Interviewer: The target is an SRPBCC family protein from Alphaproteobacteria, with this sequence: MTDQYAHICSTRVRCPVENIEEFLTSPQKLNQWAVGMGATVMREDGLIEGHSEATGKPIFARIDLDPVHHTIYYHLGDAPECLVPRIVIQIKSEDIVESGDGTNVISMTAWRQDTMTDERWNQLKTLHEKEIKEVRRLIVESQGY

The starting minibinder is: SGEEERRNARQFERLLPELMARFRRGPSEEEEDAMVEELIAKYSLRALQMILRFAQDRAFQSSDSETLDLIGDVIMLLKRAIVELRAQLAAQ

A model of the two together, with the target as the first chain:
Amino acid sequence: MTDQYAHICSTRVRCPVENIEEFLTSPQKLNQWAVGMGATVMREDGLIEGHSEATGKPIFARIDLDPVHHTIYYHLGDAPECLVPRIVIQIKSEDIVESGDGTNVISMTAWRQDTMTDERWNQLKTLHEKEIKEVRRLIVESQGY
Amino acid sequence: SGEEERRNARQFERLLPELMARFRRGPSEEEEDAMVEELIAKYSLRALQMILRFAQDRAFQSSDSETLDLIGDVIMLLKRAIVELRAQLAAQ
């Protein structure tokens, strides 16, 4: 098993980095590609409140963008004070990956908690593979081609 | 209502195996687009939203990787249909 502790999936998209970042940091777009999150609402304090489809209870999120390193952190928790960085998305620009045609790479990383069963870990990996494909599709669609 | 929820649950139980079988065949992008249009033609926005919740619940209860892969495809198809139907309704 090659993914015992972390899982990385990736995709390529010909889209400016800033547009990818805008998509990935949009609370409204999160509901469209994240499998486990239901309807989302932006709170006045800047947190995203949604419905966890895995538990049937509220889930809270904060999306943090590091625009210098093109890194997006998704902090999740079952209470506003208990957010932890569960998912990291990184964008590697065309000049880093040497694509030459405006193509950038998007990667999504998650880390296995020691308490996760093999079943839950495999579930997470499988669903993340679907999510990264949908992210690409939605970004391509948003460019009006 | 409880009656509406039971109806949508029966619709989900019939729809899920059908969609999983179609995804097992490996549909093209054009075929997936057609599947979205079929869903929009058959179901209301509310029905699609309830069916989506049933599919998500089924995915989080599943441990078989092949089943998860197919249900994941179904979930994404349902999300696409909901977004498209909302857009159509907003244009009215």

Designer: Every structure and outcome here comes from prediction, with no binding measured.

Interviewer: The first trial is I75Y, in the binder's helix 4, where isoleucine rests against target V35. What happens?

Designer: It is predicted to bind far better and becomes the incumbent. Tyrosine keeps the V35 contact and hydrogen-bonds to target E53 and the G36 backbone, while binder K79 gains a salt bridge to E53. Binder Q56 loses contacts, but a ring with a polar tip seems to suit this partly polar patch.

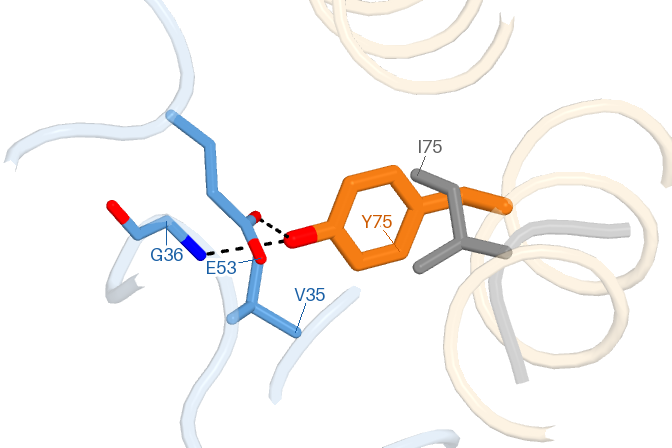
I75Y beside target V35, G36 and E53, with the old side chain gray, the new one orange and target residues blue. These views use one predicted model apiece and draw its polar contacts as dashes; the text follows the consensus of the predictions, so the two can differ.

Interviewer: Next is E29V/M76L. In helix 2, E29 grazes target R136; in helix 4, M76 lies against target K130 and E134.

Designer: The pair comes out far behind in the prediction. V29 has no lasting contact, L76 keeps methionine's partners, and binder F60, K79 and R80 each lose some packing. Lost charge or a branched side chain's poorer fit could be responsible.

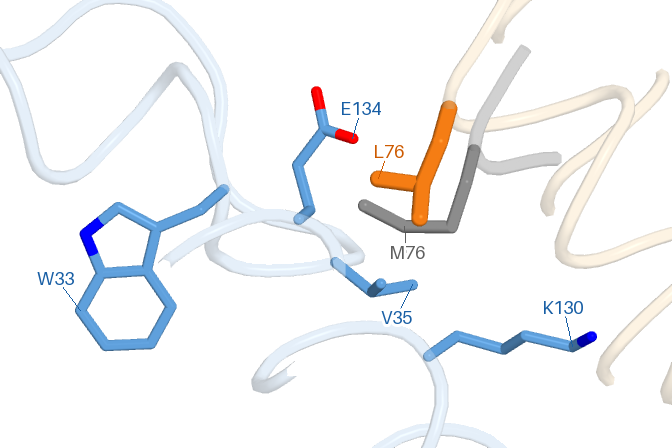
M76L with target W33, V35, K130 and E134.

Interviewer: What about K42A/A59F? K42, in helix 2, makes no regular target contact, and A59, in helix 3, hydrogen-bonds through its backbone to target Q123.

Designer: The predicted effect is strongly positive, and both edits carry forward. A42 stays off the target, while F59 spreads across target Q123, T126 and L127. Covering that surface with a ring plausibly helps, though this trial cannot separate the edits.

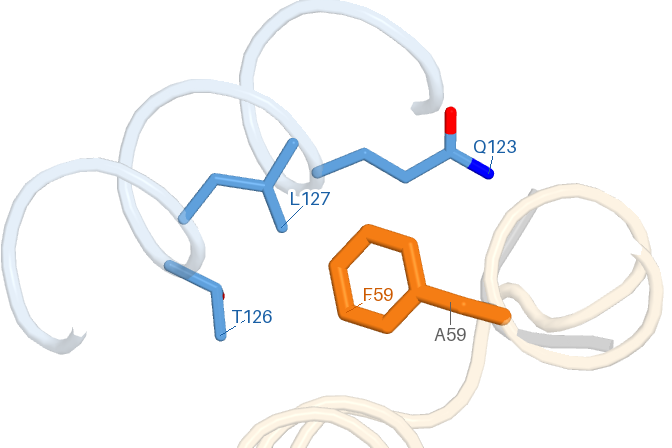
A59F with target Q123, T126 and L127.

Interviewer: M76R changes the methionine lying along target K130 and E134. How does it fare?

Designer: It is predicted to bind worse, so M76 stays. Arginine forms a salt bridge with E134 but approaches the target's positive K133, and binder Y75 loses its hydrogen bonds. Those costs may outweigh the new bridge.

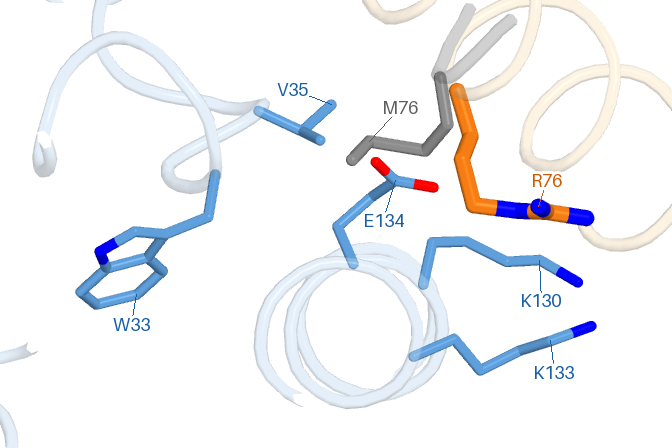
M76R with target W33, V35, K130, K133 and E134.

Interviewer: Then L68R/K79Q, both in helix 4. L68 touches target Q123. K79 hydrogen-bonds to the backbone of target N31, A34 and M37, contacts Q32 and W33, and pairs with E53.

Designer: This design is much less likely to bind, by the model, and is dropped. R68 gains a salt bridge to target E119, but Q79 bonds only to the A34 and G36 backbone. I suspect the loss of lysine's charged network, although R68 may contribute.

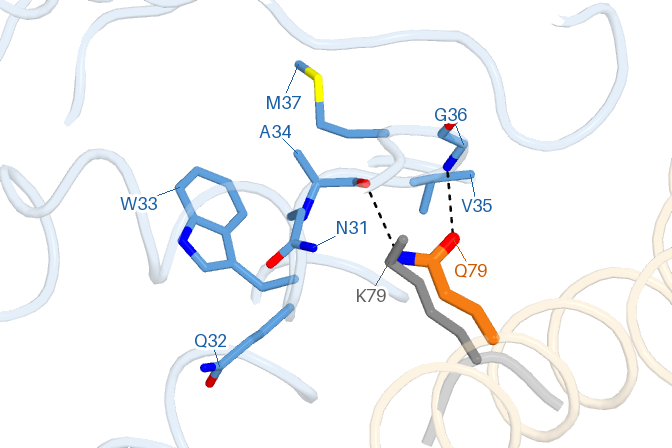
K79Q with target N31, Q32, W33, A34, V35, G36 and M37.

Interviewer: In helix 3, Q56 now hydrogen-bonds to the backbone of target A54. What does Q56F do?

Designer: It is predicted to be helpful and joins the incumbent. The ring lies over target V35, G36 and A54. These small, nonpolar residues probably offer more to a flat hydrophobic side chain than to an amide.

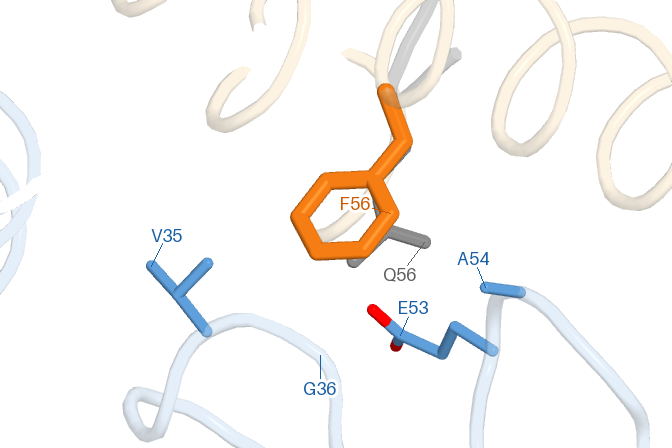
Q56F with target V35, G36, E53 and A54.

Interviewer: Consider F60Y/M76R. F60, in helix 3, contacts target R120, Q123 and L127, with a backbone hydrogen bond to Q123. M76 still meets target K130 and E134.

Designer: The predicted effect is negative, and neither is kept. Y60 loses L127, while R76 sits near K133 without bridging to E134. The earlier result for M76R makes arginine the likelier cause.

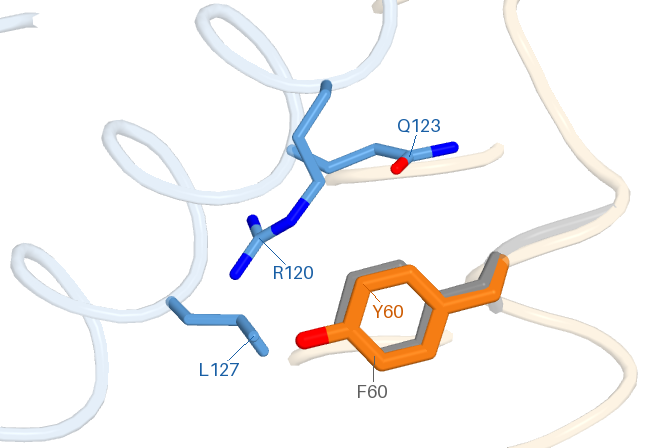
F60Y with target R120, Q123 and L127.

Interviewer: And R53A? The binder's R53, in helix 3, leans on target A54.

Designer: Predicted binding is about the same, so the incumbent stands. Alanine only brushes target E53, suggesting that arginine's contact adds little.

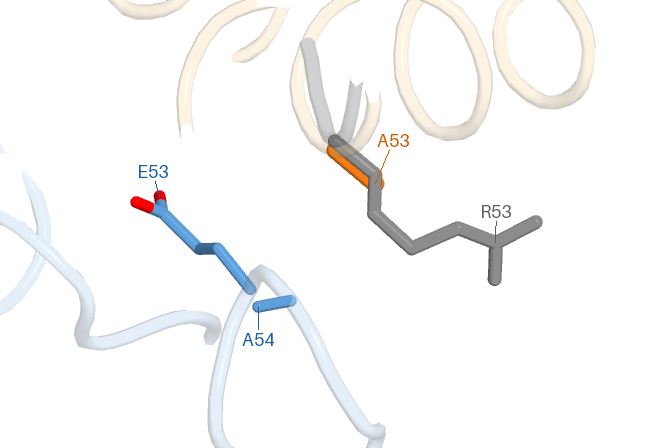
R53A with target E53 and A54.

Interviewer: Now F60Y alone, replacing the ring that meets target R120, Q123 and L127.

Designer: It is predicted to be harmless but no improvement, so F60 remains. Tyrosine loses L127 while keeping the other contacts. This supports R76 as the liability when the two are combined.

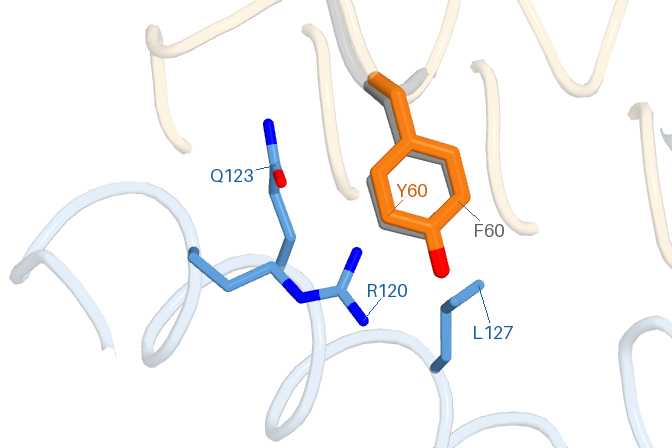
F60Y with target R120, Q123 and L127.

Interviewer: F60Y/S65D pairs that same ring change with an edit at S65, a helix 4 residue with no consistent target partner.

Designer: It comes out level in the prediction and is not adopted. D65 hydrogen-bonds to target N122, while Y60 retains only Q123. The new bond may be too exposed to water to matter, or may offset lost packing.

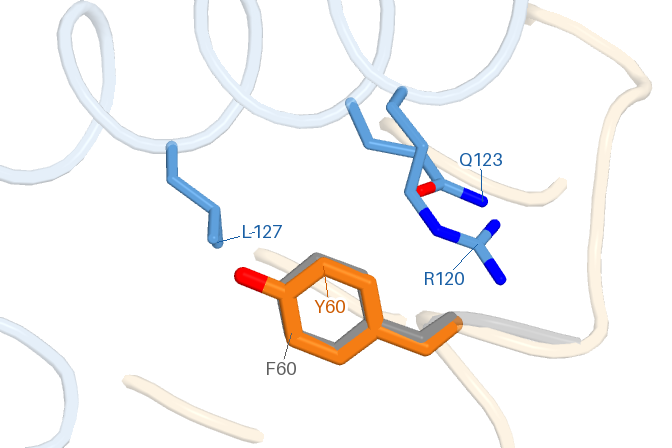
F60Y with target R120, Q123 and L127.

Interviewer: How about L68M, at the leucine touching target Q123?

Designer: The predicted effect is neutral, and leucine stays. Methionine makes the same contact, so either nonpolar side chain seems adequate.

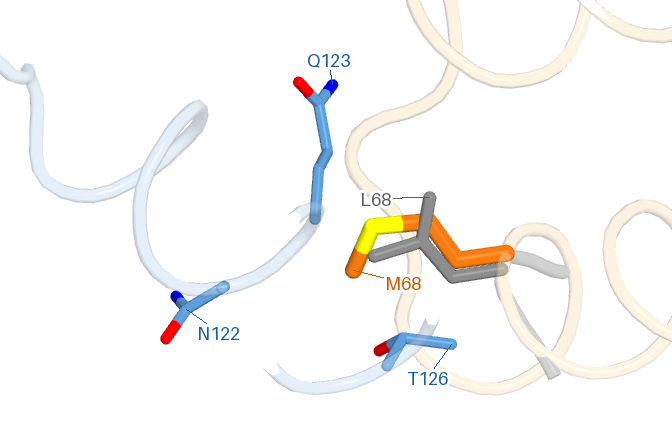
L68M with target N122, Q123 and T126.

Interviewer: Next, R53K/G72A. Binder R53 rests on target A54, and G72, in helix 4, skims target K130.

Designer: The model finds it about as likely to bind, leaving the incumbent in place. K53 just grazes target E53 and A54. A72 settles against K130, but binder D69 loses a backbone hydrogen bond to that residue, so small changes may cancel.

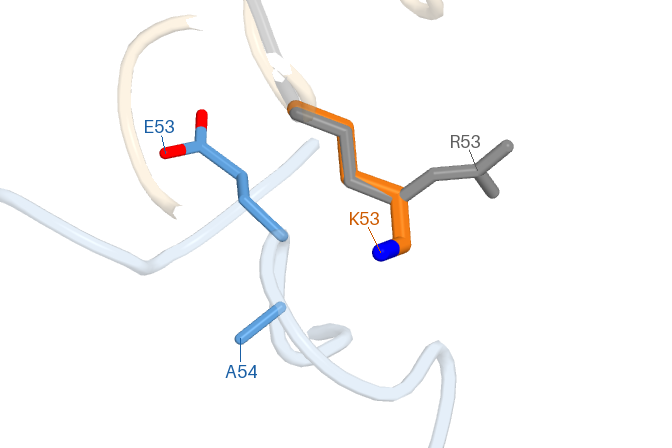
R53K with target E53 and A54.

Interviewer: What of F56A/S63L? F56 covers target V35, G36 and A54, while S63, in a binder loop, touches target E119.

Designer: Together they are predicted to be very harmful and are discarded. A56 reaches only A54, L63 still meets E119, and binder F60 loses target R120. Uncovering V35 and G36 fits the earlier gain from F56, but leucine beside an acidic residue could also cost something.

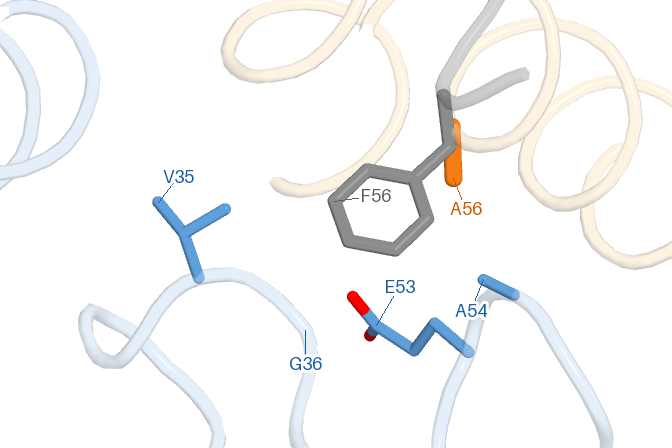
F56A with target V35, G36, E53 and A54.

Interviewer: L68Q/K79M changes the leucine against target Q123 and the lysine linking the backbone around target A34 with E53.

Designer: It is predicted to bind much worse, and both original residues stay. Q68 hardly reaches Q123. M79 contacts target W33 and V35 but cannot replace lysine's hydrogen bonds or salt bridge, and binder Y75 loses its bond to E53. Either edit could contribute.

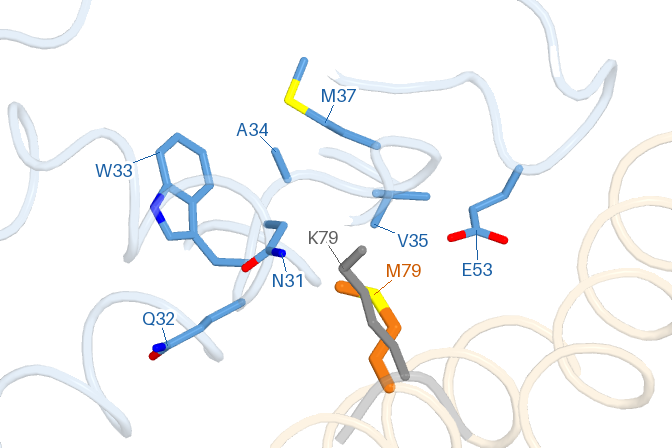
K79M with target N31, Q32, W33, A34, V35, M37 and E53.

Interviewer: And K79G alone, at that lysine between the target backbone and E53?

Designer: Glycine comes out behind in the prediction, so K79 is retained. G79 only brushes target V35, binder F56 loses V35 and G36, and Y75 again loses E53. Lysine appears to hold neighboring contacts in place, though glycine may also loosen the helix.

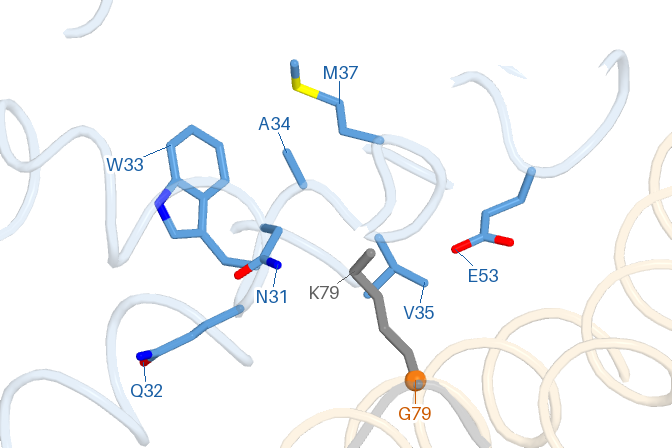
K79G with target N31, Q32, W33, A34, V35, M37 and E53.

Interviewer: F59A restores the starting alanine where the ring lies across target Q123, T126 and L127. What follows?

Designer: The design is less likely to bind, by the model, and F59 stays. Alanine scarcely touches Q123, and binder L68 picking up T126 apparently does not compensate. Since A42 is still present, this shows the ring's own predicted contribution.

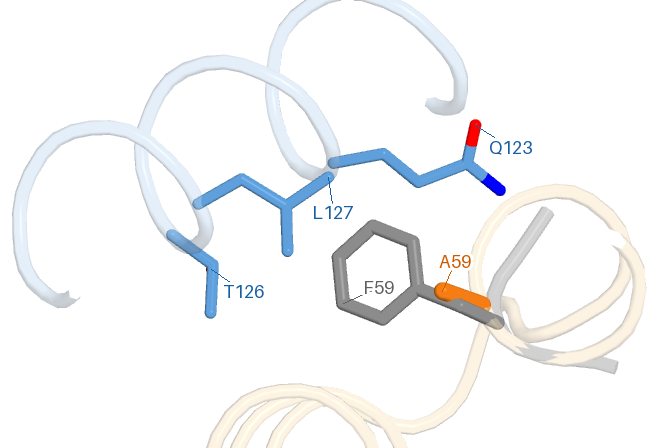
F59A with target Q123, T126 and L127.

Interviewer: Which design is best overall?

Designer: The incumbent carrying K42A/Q56F/A59F/I75Y. It is predicted to bind far better than the start, with a confidently modelled interface. Its sequence is: SGEEERRNARQFERLLPELMARFRRGPSEEEEDAMVEELIAAYSLRALQMILRFAFDRFFQSSDSETLDLIGDVYMLLKRAIVELRAQLAAQ

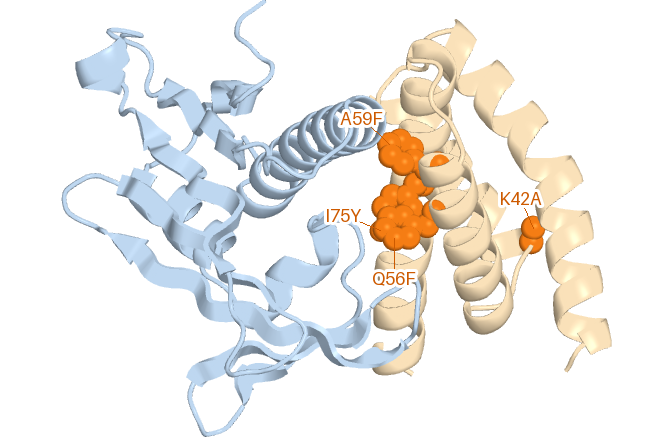
The whole final complex, with the target pale blue, the binder pale orange and side chains that differ from the start as orange spheres.

Interviewer: What does this target want from a binder?

Designer: The predictions favor aromatic side chains on helix 3: F56 over target V35, G36 and A54, and F59 over Q123, T126 and L127. Beside them, binder position 60 accepts phenylalanine or tyrosine.

On helix 4, they favor Y75, combining packing with hydrogen bonds to target G36 and E53, and K79, whose positive tip engages the target backbone and E53. Methionine is the best residue tried at binder position 76, and leucine or methionine serves at 68. Binder D69 and D73 form salt bridges with target K130, though neither is tested, while binder position 53 seems tolerant.

They argue against shrinking the rings at 56 and 59, replacing K79, or putting arginine at 76, near target K133. An added salt bridge or hydrogen bond is not enough for a predicted gain, particularly when existing contacts give way.